The binder covered a surface of a phosphoribosyltransferase made largely of loops, with an exposed strand edge and a helix bearing leucine and tyrosine side chains. Structures and effects on binding alike were computed from modelled interfaces, and none was measured.

Target sequence: MIFKDRRDAGRMLAEHLVGYRHNSIILAIPRGGVPVGYEVSRRLGVPLDLIIPRKLPIPSDPEAGFGAVAPDGTVVLNERLVAYLGLSVKDIERIVAEVLKEVRRRIREYRGDRPLPDLKGKNVIIVDDGLASGYTMIAAVRAVRKERPRRVIVAVPCSPETSVERLEKEADEVICLRVQRYGPFAVASHYEKFPDLSDEEVKSLLAPAQG

Starting minibinder, 94 residues: GLTEKEIKDIVKDFFSSNKDAIRKFKKGEITNKEMVKLLQKYFKKFKKVYKAHKDQKKTFLKYVLLFNNSADDDDDDDFELFQDEDGDLLLDDE

A model of the two together, with the target as the first chain:
């Protein structure tokens, strides 16, 4: 099965989350997770907000990454790759500090003056338009857990089987509508329409319904 | 077998030579089947490594991991080559 677009995937995903209509909040990973999270939030009648993890770029090849960092500074490393690259703790700390500056800039850009949501004691549902390696989602899960939620749920329309398995070790529940076992993976291959999203489109889906 | 540098250069050549195809795959403009055919074309260059000693397979996978990640701008997690539990690629090869 292939999804029409991100919003269609969000509507389908929401039907698997109807048990979370109370004491829950949706955190979307921008940009692609926002249309998905919007439809889940609307269907459940629960708040929508953002979480902004970022990949950690390899210094010699910035298009490639060796882990992820969440807004609170939580770091997740691809330990095999770190070992192969010979990155020192000091190299990693410097790169993390640089990426966190960008993460904080993006938060201010999307959030403005809005207060961070209170996650304590809530069911926190983290969404994206799909997982590939899953490192940004792991970073998000671990950061959310520090806020003492009741449960952490990962919900995505599509993922490789290996990434579902990795996230099952991190979250209390993983919901994935399309699990891919074979071949190379791209999130876009599970969608008929998968346009690039602008910051303006993201902001429009987050505006005033957020409260 | 191949040296580590030779393996690195082959993997780097794949990603640099196929940058447009990878971008199109990430955007859904080419199919999974088309991408598999492209990977199989470059797989012939790695045939000795892929059938050879486990250490050379791990060196190949090291550089695939290095070059596999998406660009850092939009959605950081949008592309991956499949791997099994031992880090081998889950590609159907002949």
């Amino acid at each position: 099965m292939i999804f029409k677009d991100r919003r269609d995937a969000g509507r389908m995903l929401a039907e698997h989350l109807v048990g979370y209509r109370h004491n829950s909040i949706i955190l979307a990973i921008p940009r692609g997770g926002v249309p998905v999270g919007y439809e889940v939030s609307r269907r459940l009648g629960v708040p929508l907000d953002l979480i902004i993890p970022r990949k950690l770029p390899i210094p010699s090849d910035p298009e490639a990454g060796f882990g992820a960092v969440a807004p609170d500074g939580t770091v997740v490393l691809n330990e095999r790759l770190v070992a192969y690259l010979g990155l020192s703790v000091k190299d990693i700390e410097r790169i993390v500090a640089e990426v966190l500056k960008e993460v904080r800039r993006r938060i201010r850009e999307y959030r403005g003056d809005r207060p961070l949501p209170d996650l304590k004691g809530k069911n926190v549902i983290i969404v994206d338009d799909g997982l590939a390696s899953g490192y940004t989602m792991i970073a998000a899960v671990r950061a959310v857990r520090k806020e003492r939620p009741r449960r952490v749920i990962v919900a995505v329309p599509c993922s490789p089987e290996t990434s579902v398995e990795r996230l099952e070790k991190e979250a209390d529940e993983v919901i994935c509508l399309r699990v891919q076992r074979y071949g190379p993976f791209a999130v876009a291959s599970h969608y008929e329409k998968f346009p690039d999203l602008s910051d303006e489109e993201v902001k429009s889906l987050l505006a005033p319904a957020q409260g | 077998g191949l040296t580590e540098k030779e393996i690195k250069d082959i993997v780097k050549d794949f990603f640099s030579s196929n940058k447009d195809a990878i971008r199109k795959f990430k955007k859904g403009e080419i199919t999974n089947k088309e991408m598999v055919k492209l990977l199989q074309k470059y797989f012939k260059k790695f045939k000795k490594v892929y059938k050879a000693h486990k250490d050379q397979k791990k060196t190949f996978l090291k550089y695939v991991l290095l070059f596999n990640n998406s660009a850092d701008d939009d959605d950081d997690d949008d592309f991956e080559l499949f791997q099994d539990e031992d880090g081998d690629l889950l590609l159907d090869d002949e």

At the start, binder F25, M35, V36 and L39 gathered around target P184. The binder's third helix lay against target I58, L81 and Y84, while an acidic loop and the following strand met target A132 and S133 and paired with the backbone of F185 and V187. Each variant was made from the template, the best design so far.

## Variant 1

Following G28R, L39I and D77G, the binder was predicted to bind less tightly. In the template, L39 rested on target P184, G28 grazed A188, and D77 hydrogen-bonded to the target backbone from A132 to G134. Glycine has no carboxylate to offer that loop, a plausible cost, although the variant could not be placed reliably.

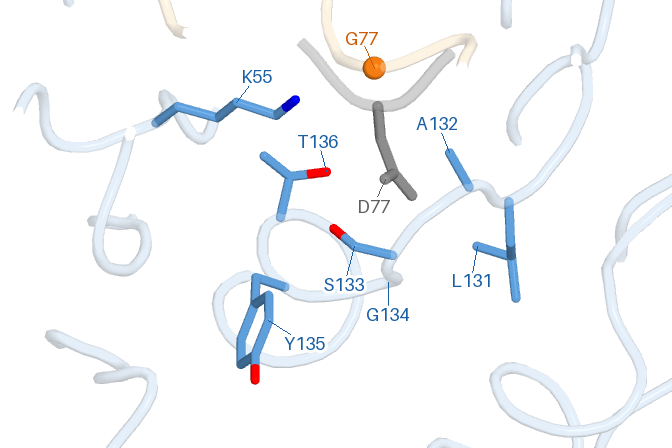
Binder D77G, with the old residue in gray and the new in orange, beside target A132, S133 and G134 in blue. Only one of the repeated predictions is pictured each time, with dashes for its possible hydrogen bonds; a bond that most other predictions lack is treated as absent in the text.

## Variant 2

For the K27H, D74W and D77M variant, the predicted strength of binding shrank sharply. Binder K27 had formed a salt bridge with target D196, while D74 sat near that same negative charge. No dependable pose emerged, but any relief from removing D74 may have been outweighed by losing the bridge and the polar side chain of D77.

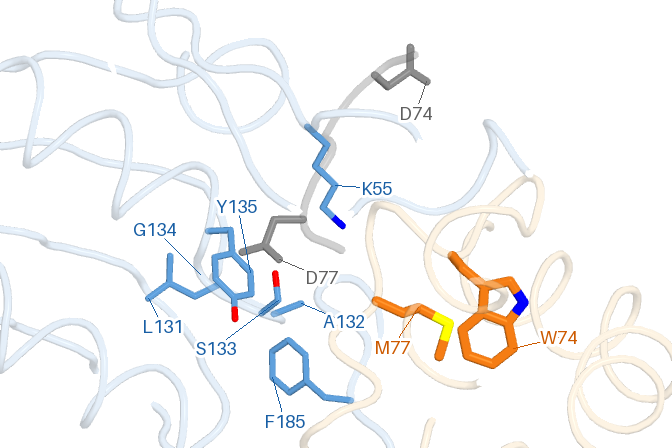
Binder D77M and D74W laid onto the template's pose, with target K55, A132, S133 and F185.

## Variant 3

With K62E, F79Y and F82K, the binder was expected to bind less tightly. Binder K62 had leaned on target Y84 and hydrogen-bonded to its backbone, while F79 and F82 brushed target F185 and P184, respectively. Charge reversal or added polarity could have hurt, but the new contacts were too uncertain to tell.

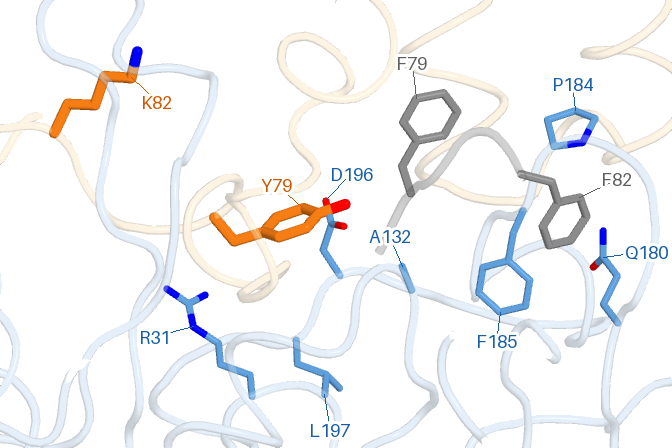
Binder F79Y and F82K overlaid on the template's pose, with target A132, P184 and F185.

## Variant 4

Following K27L, K62I and L66I, the binder was predicted to bind far less tightly, and it found no convincing placement. Aliphatic side chains could not reproduce the lysines' polar bonds to target D196 and Y84. Binder L66 had touched target I58, and β-branched isoleucines at 62 and 66 may also have suited the third helix poorly.

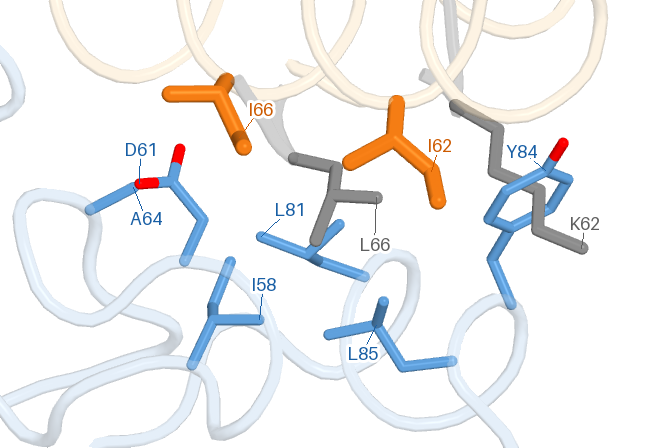
Binder L66I and K62I near target I58, L81, Y84 and L85.

## Variant 5

For the L66F, D72S and D75S variant, the predicted strength of binding persisted at about the same level. Binder F66 kept the contact with target I58 and also reached L85. The serines replaced aspartates that had no stable partner, with S72 skimming target K55 and E63, and S75 skimming R106. A larger hydrophobic residue seemed tolerated at 66, but the template was kept.

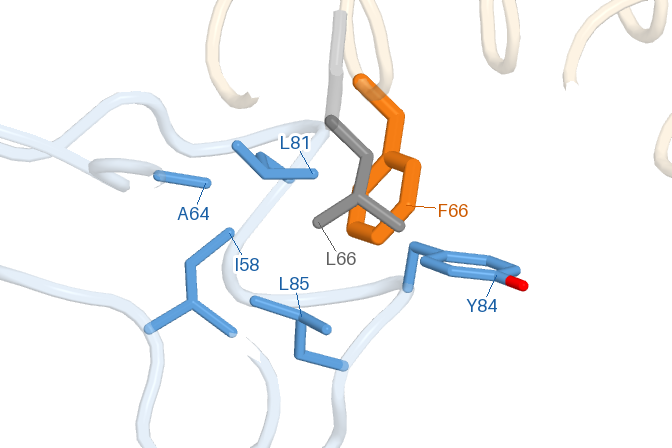
Binder L66F among target I58, A64, L81 and L85.

## Variant 6

With L66W, D76E and E80R, the binder was expected to bind about as tightly. Binder W66 spanned target I58 and L85 and hydrogen-bonded to D61, while E76 stayed peripheral. Binder R80 lost the glutamate's hydrogen bond to target S133 but kept the backbone pairing with F185, and binder Q83 gained bonds to target T162 and Y182. Gains and losses may have cancelled, and nothing was carried forward.

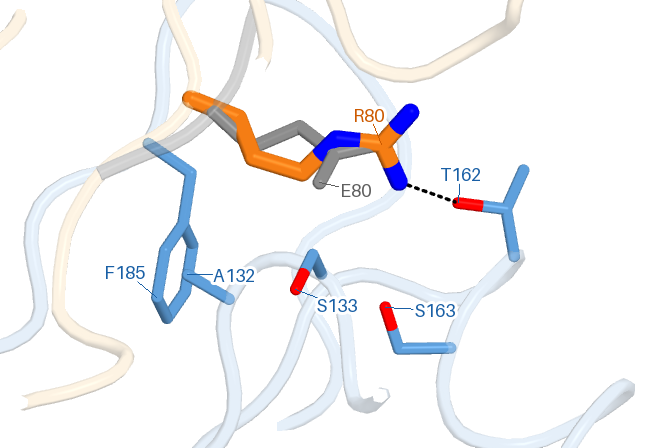
Binder E80R beside target A132, S133 and F185.

## Variant 7

Following K58N, E80A and L81D, the binder was predicted to bind less tightly, with no trustworthy pose. Binder K58 and L81 had only grazed target Y84 and P184, respectively, while E80 lay against A132. Alanine may have covered too little surface, and aspartate may have been costly beside a nonpolar proline.

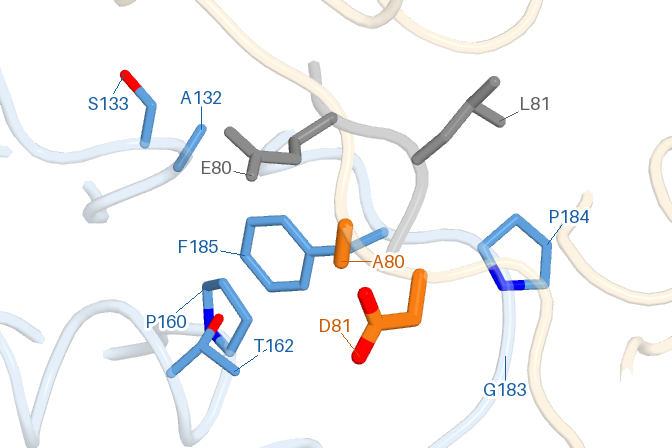
Binder E80A and L81D with target A132, S133, P184 and F185.

## Variant 8

For the K62Y, F67L and N69S variant, the computed strength of binding held roughly steady, so the template stood. Binder Y62 kept contact with target Y84 and added R80, while L67 remained marginal. Binder S69 gave up the asparagine's hydrogen bond to target G65 and its close fit there, perhaps offsetting the tyrosine's broader contact.

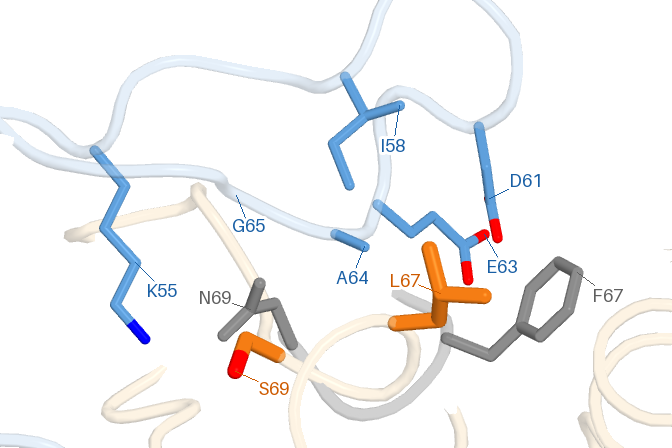
Binder N69S and F67L near target D61, E63, A64 and G65.

## Variant 9

With N69I, D72S and F82I, the binder was expected to bind more tightly. Binder I69 traded a hydrogen bond for packing against target G65 and L81, and S72 hydrogen-bonded to target K55. Where F82 had merely brushed target P184, I82 nestled against P160, Q180 and Y182. Binder L90 also paired with the backbone of target G183.

Better nonpolar fit probably helped, though no mutation was tested alone. All three entered the new template.

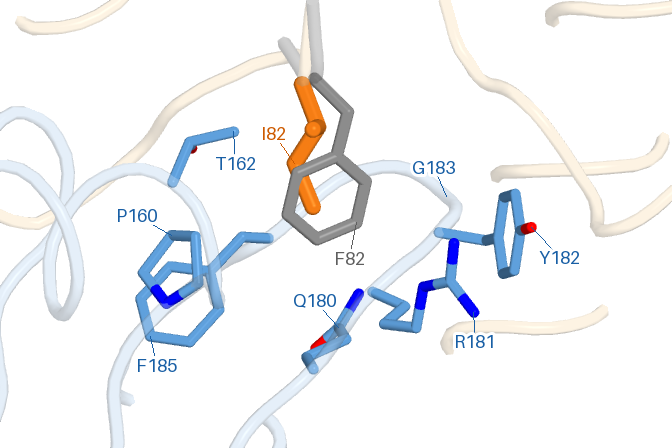
Binder F82I with target P160, Q180, Y182 and F185.

## Variant 10

Following K62L, D76V and D78M, the binder was predicted to bind less tightly than the new template. Leucine could not replace the hydrogen bond from K62 to target Y84. Binder D76 and D78 had bonded to target K55 and V187 through their backbones, so those contacts did not explain a side-chain preference, and the variant's pose was unresolved.

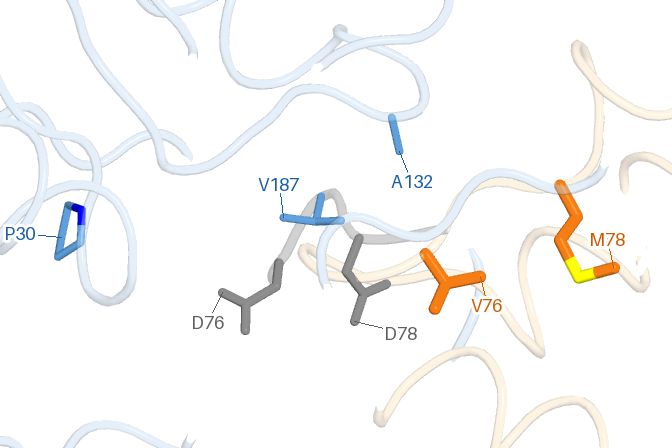
Binder D78M and D76V laid onto the template's pose, with target P30, A132 and V187.

## Variant 11

For the S72D, E80G and I82D variant, the predicted strength of binding shrank. The template had used S72 to bond with target K55, E80 to cover A132 and S133, and I82 to meet P160 and Y182. Glycine may have loosened the binder's strand and aspartate mismatched a largely nonpolar site, though no reliable structure confirmed this.

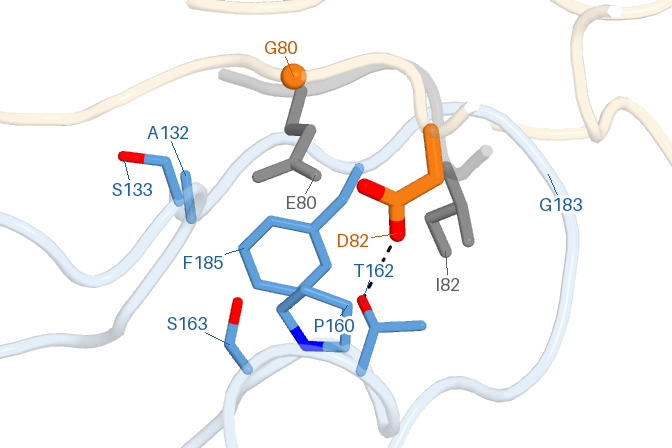
Binder E80G and I82D near target A132, S133, P160 and F185.

## Variant 12

With F79K, E80K and L90K, the binder was expected to bind less tightly, and its placement was uncertain. Binder F79 had lightly touched target P184 through A186, E80 had paired with F185, and L90 had rested on Y182. Because arginine had been tolerated at 80, lost hydrophobic surface or accumulated charge seemed likelier causes than a positive residue there alone.

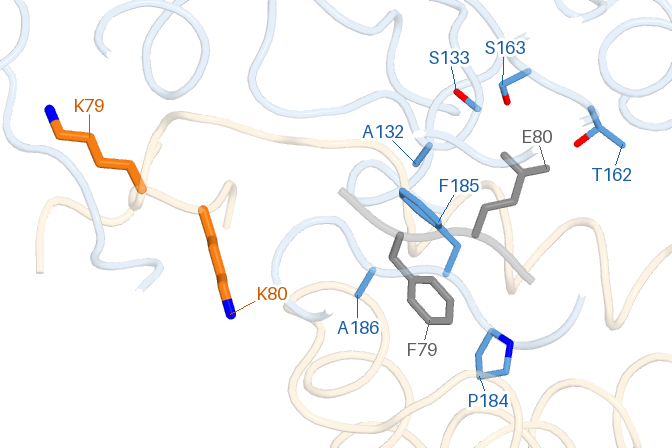
Binder E80K and F79K superimposed on the template's pose, with target A132, P184, F185 and A186.

## Variant 13

Following K26N, F67Y and E80V, the binder was predicted to bind far more tightly. Binder N26 settled against target F194, whereas K26 had only skimmed A186 and A188. Binder Y67 turned a glancing contact with target D61 into a hydrogen bond, as its hydroxyl allows, and also met A64. Binder V80, a residue well suited to strands, lost the hydrogen bond to target S133 but kept the backbone pairing and added packing with F185.

The pose shifted, moving binder F25 off target P184 through A186 and toward A188 and E192, while binder I22 took up A186. The credit belonged to the mutations jointly, and all were carried forward.

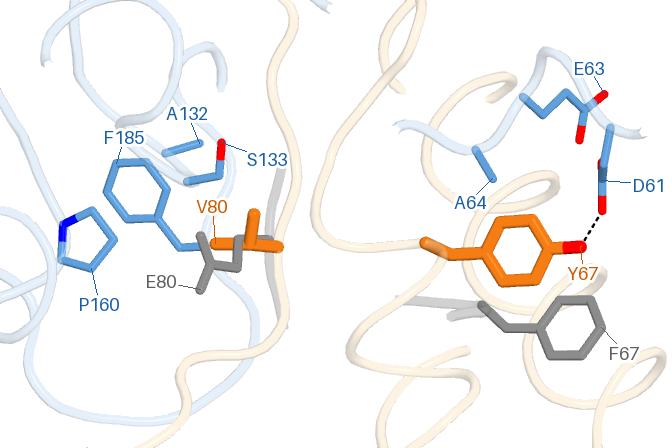
Binder E80V and F67Y with target D61, A64, A132, S133 and F185.

## Variant 14

For the N26K, Y67F and I69N variant, the predicted strength of binding shrank greatly. Binder K26 hardly reached target F194, and F67 lost the hydrogen bond to D61. Binder N69 retained a backbone bond with target G65 but lacked the isoleucine's packing against G65, F66, N78 and Y135. Binder F25 slid back to target P184 through A186, suggesting that V80 could not sustain the shifted pose without at least one of the replaced residues.

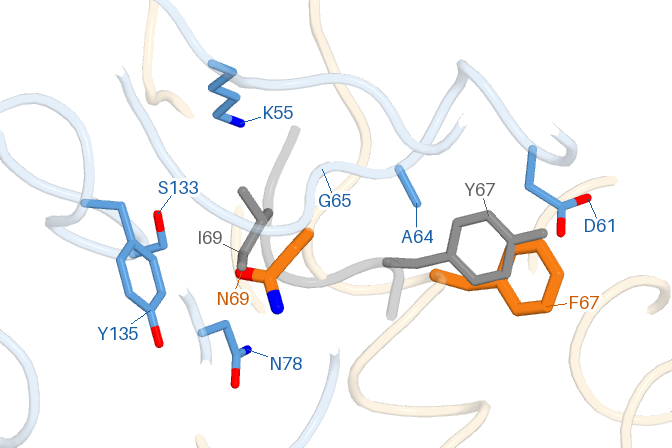
Binder I69N and Y67F near target D61, G65, N78 and Y135.

## Variant 15

With F25H, N68T and L81M, the binder was expected to bind much less tightly. Binder F25 had spread across target A188, E192, K193 and F194; H25 kept only the A188 packing, though it hydrogen-bonded to the backbone of Y191 and E192. Binder M81 lost the leucine's hold on target P184, and T68, like N68, scarcely met S133. The salt bridge from binder D78 to target K55 also disappeared. New hydrogen bonds apparently did not repay these losses.

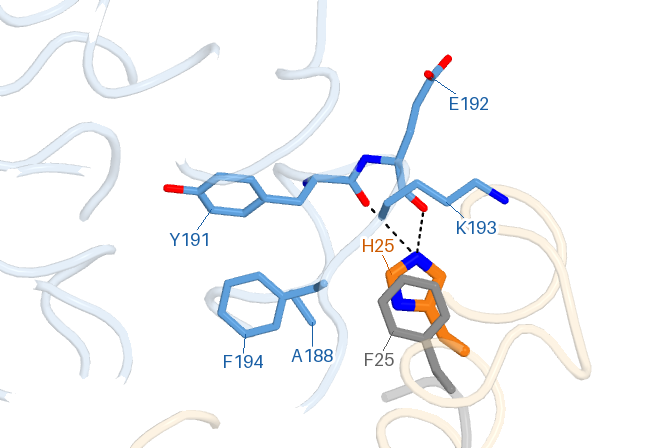
Binder F25H beside target A188, Y191, E192, K193 and F194.

## The resulting design

Variant 13 was the best overall and was predicted to bind far more tightly than the start, with a confidently modelled interface. It carried K26N, F67Y, N69I, D72S, E80V and F82I.

Final sequence: GLTEKEIKDIVKDFFSSNKDAIRKFNKGEITNKEMVKLLQKYFKKFKKVYKAHKDQKKTFLKYVLLYNISASDDDDDDFVLIQDEDGDLLLDDE

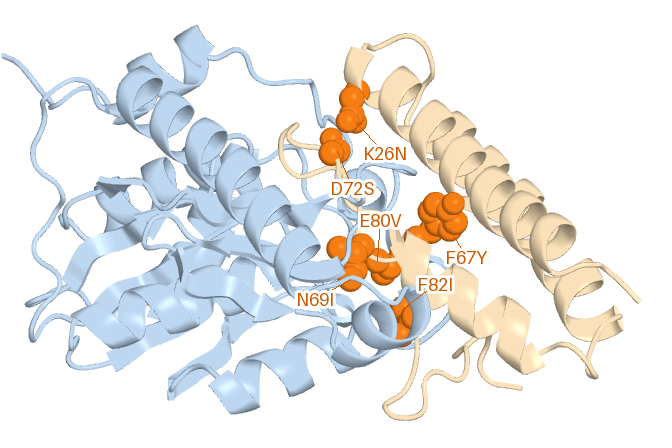
The final complex, with the target in pale blue, the binder in pale orange and the side chains changed from the start as orange spheres.

The predictions favored backbone pairing along target G183 to V187, supported by hydrophobic binder residues: F79 and L81 at target P184, V80 at F185, and I82 at P160 and Y182. They also favored an aromatic ring at binder 25 and asparagine at 26 near target F194, tyrosine at 67 for target D61, and isoleucine at 69 near target F66 and Y135. Leucine or an aromatic residue suited binder 66, and lysine or tyrosine suited 62. In the final model, binder D73, D75, D76 and D78 matched the positive charges of target R54, R31, R6 and K55.

The predictions disfavored combinations that put charge at binder 79, 81 or 82, shrank 80 to alanine or glycine, or replaced the aspartates at 76 to 78 with nonpolar residues. Because mutations always came in groups, each positional preference remained an inference.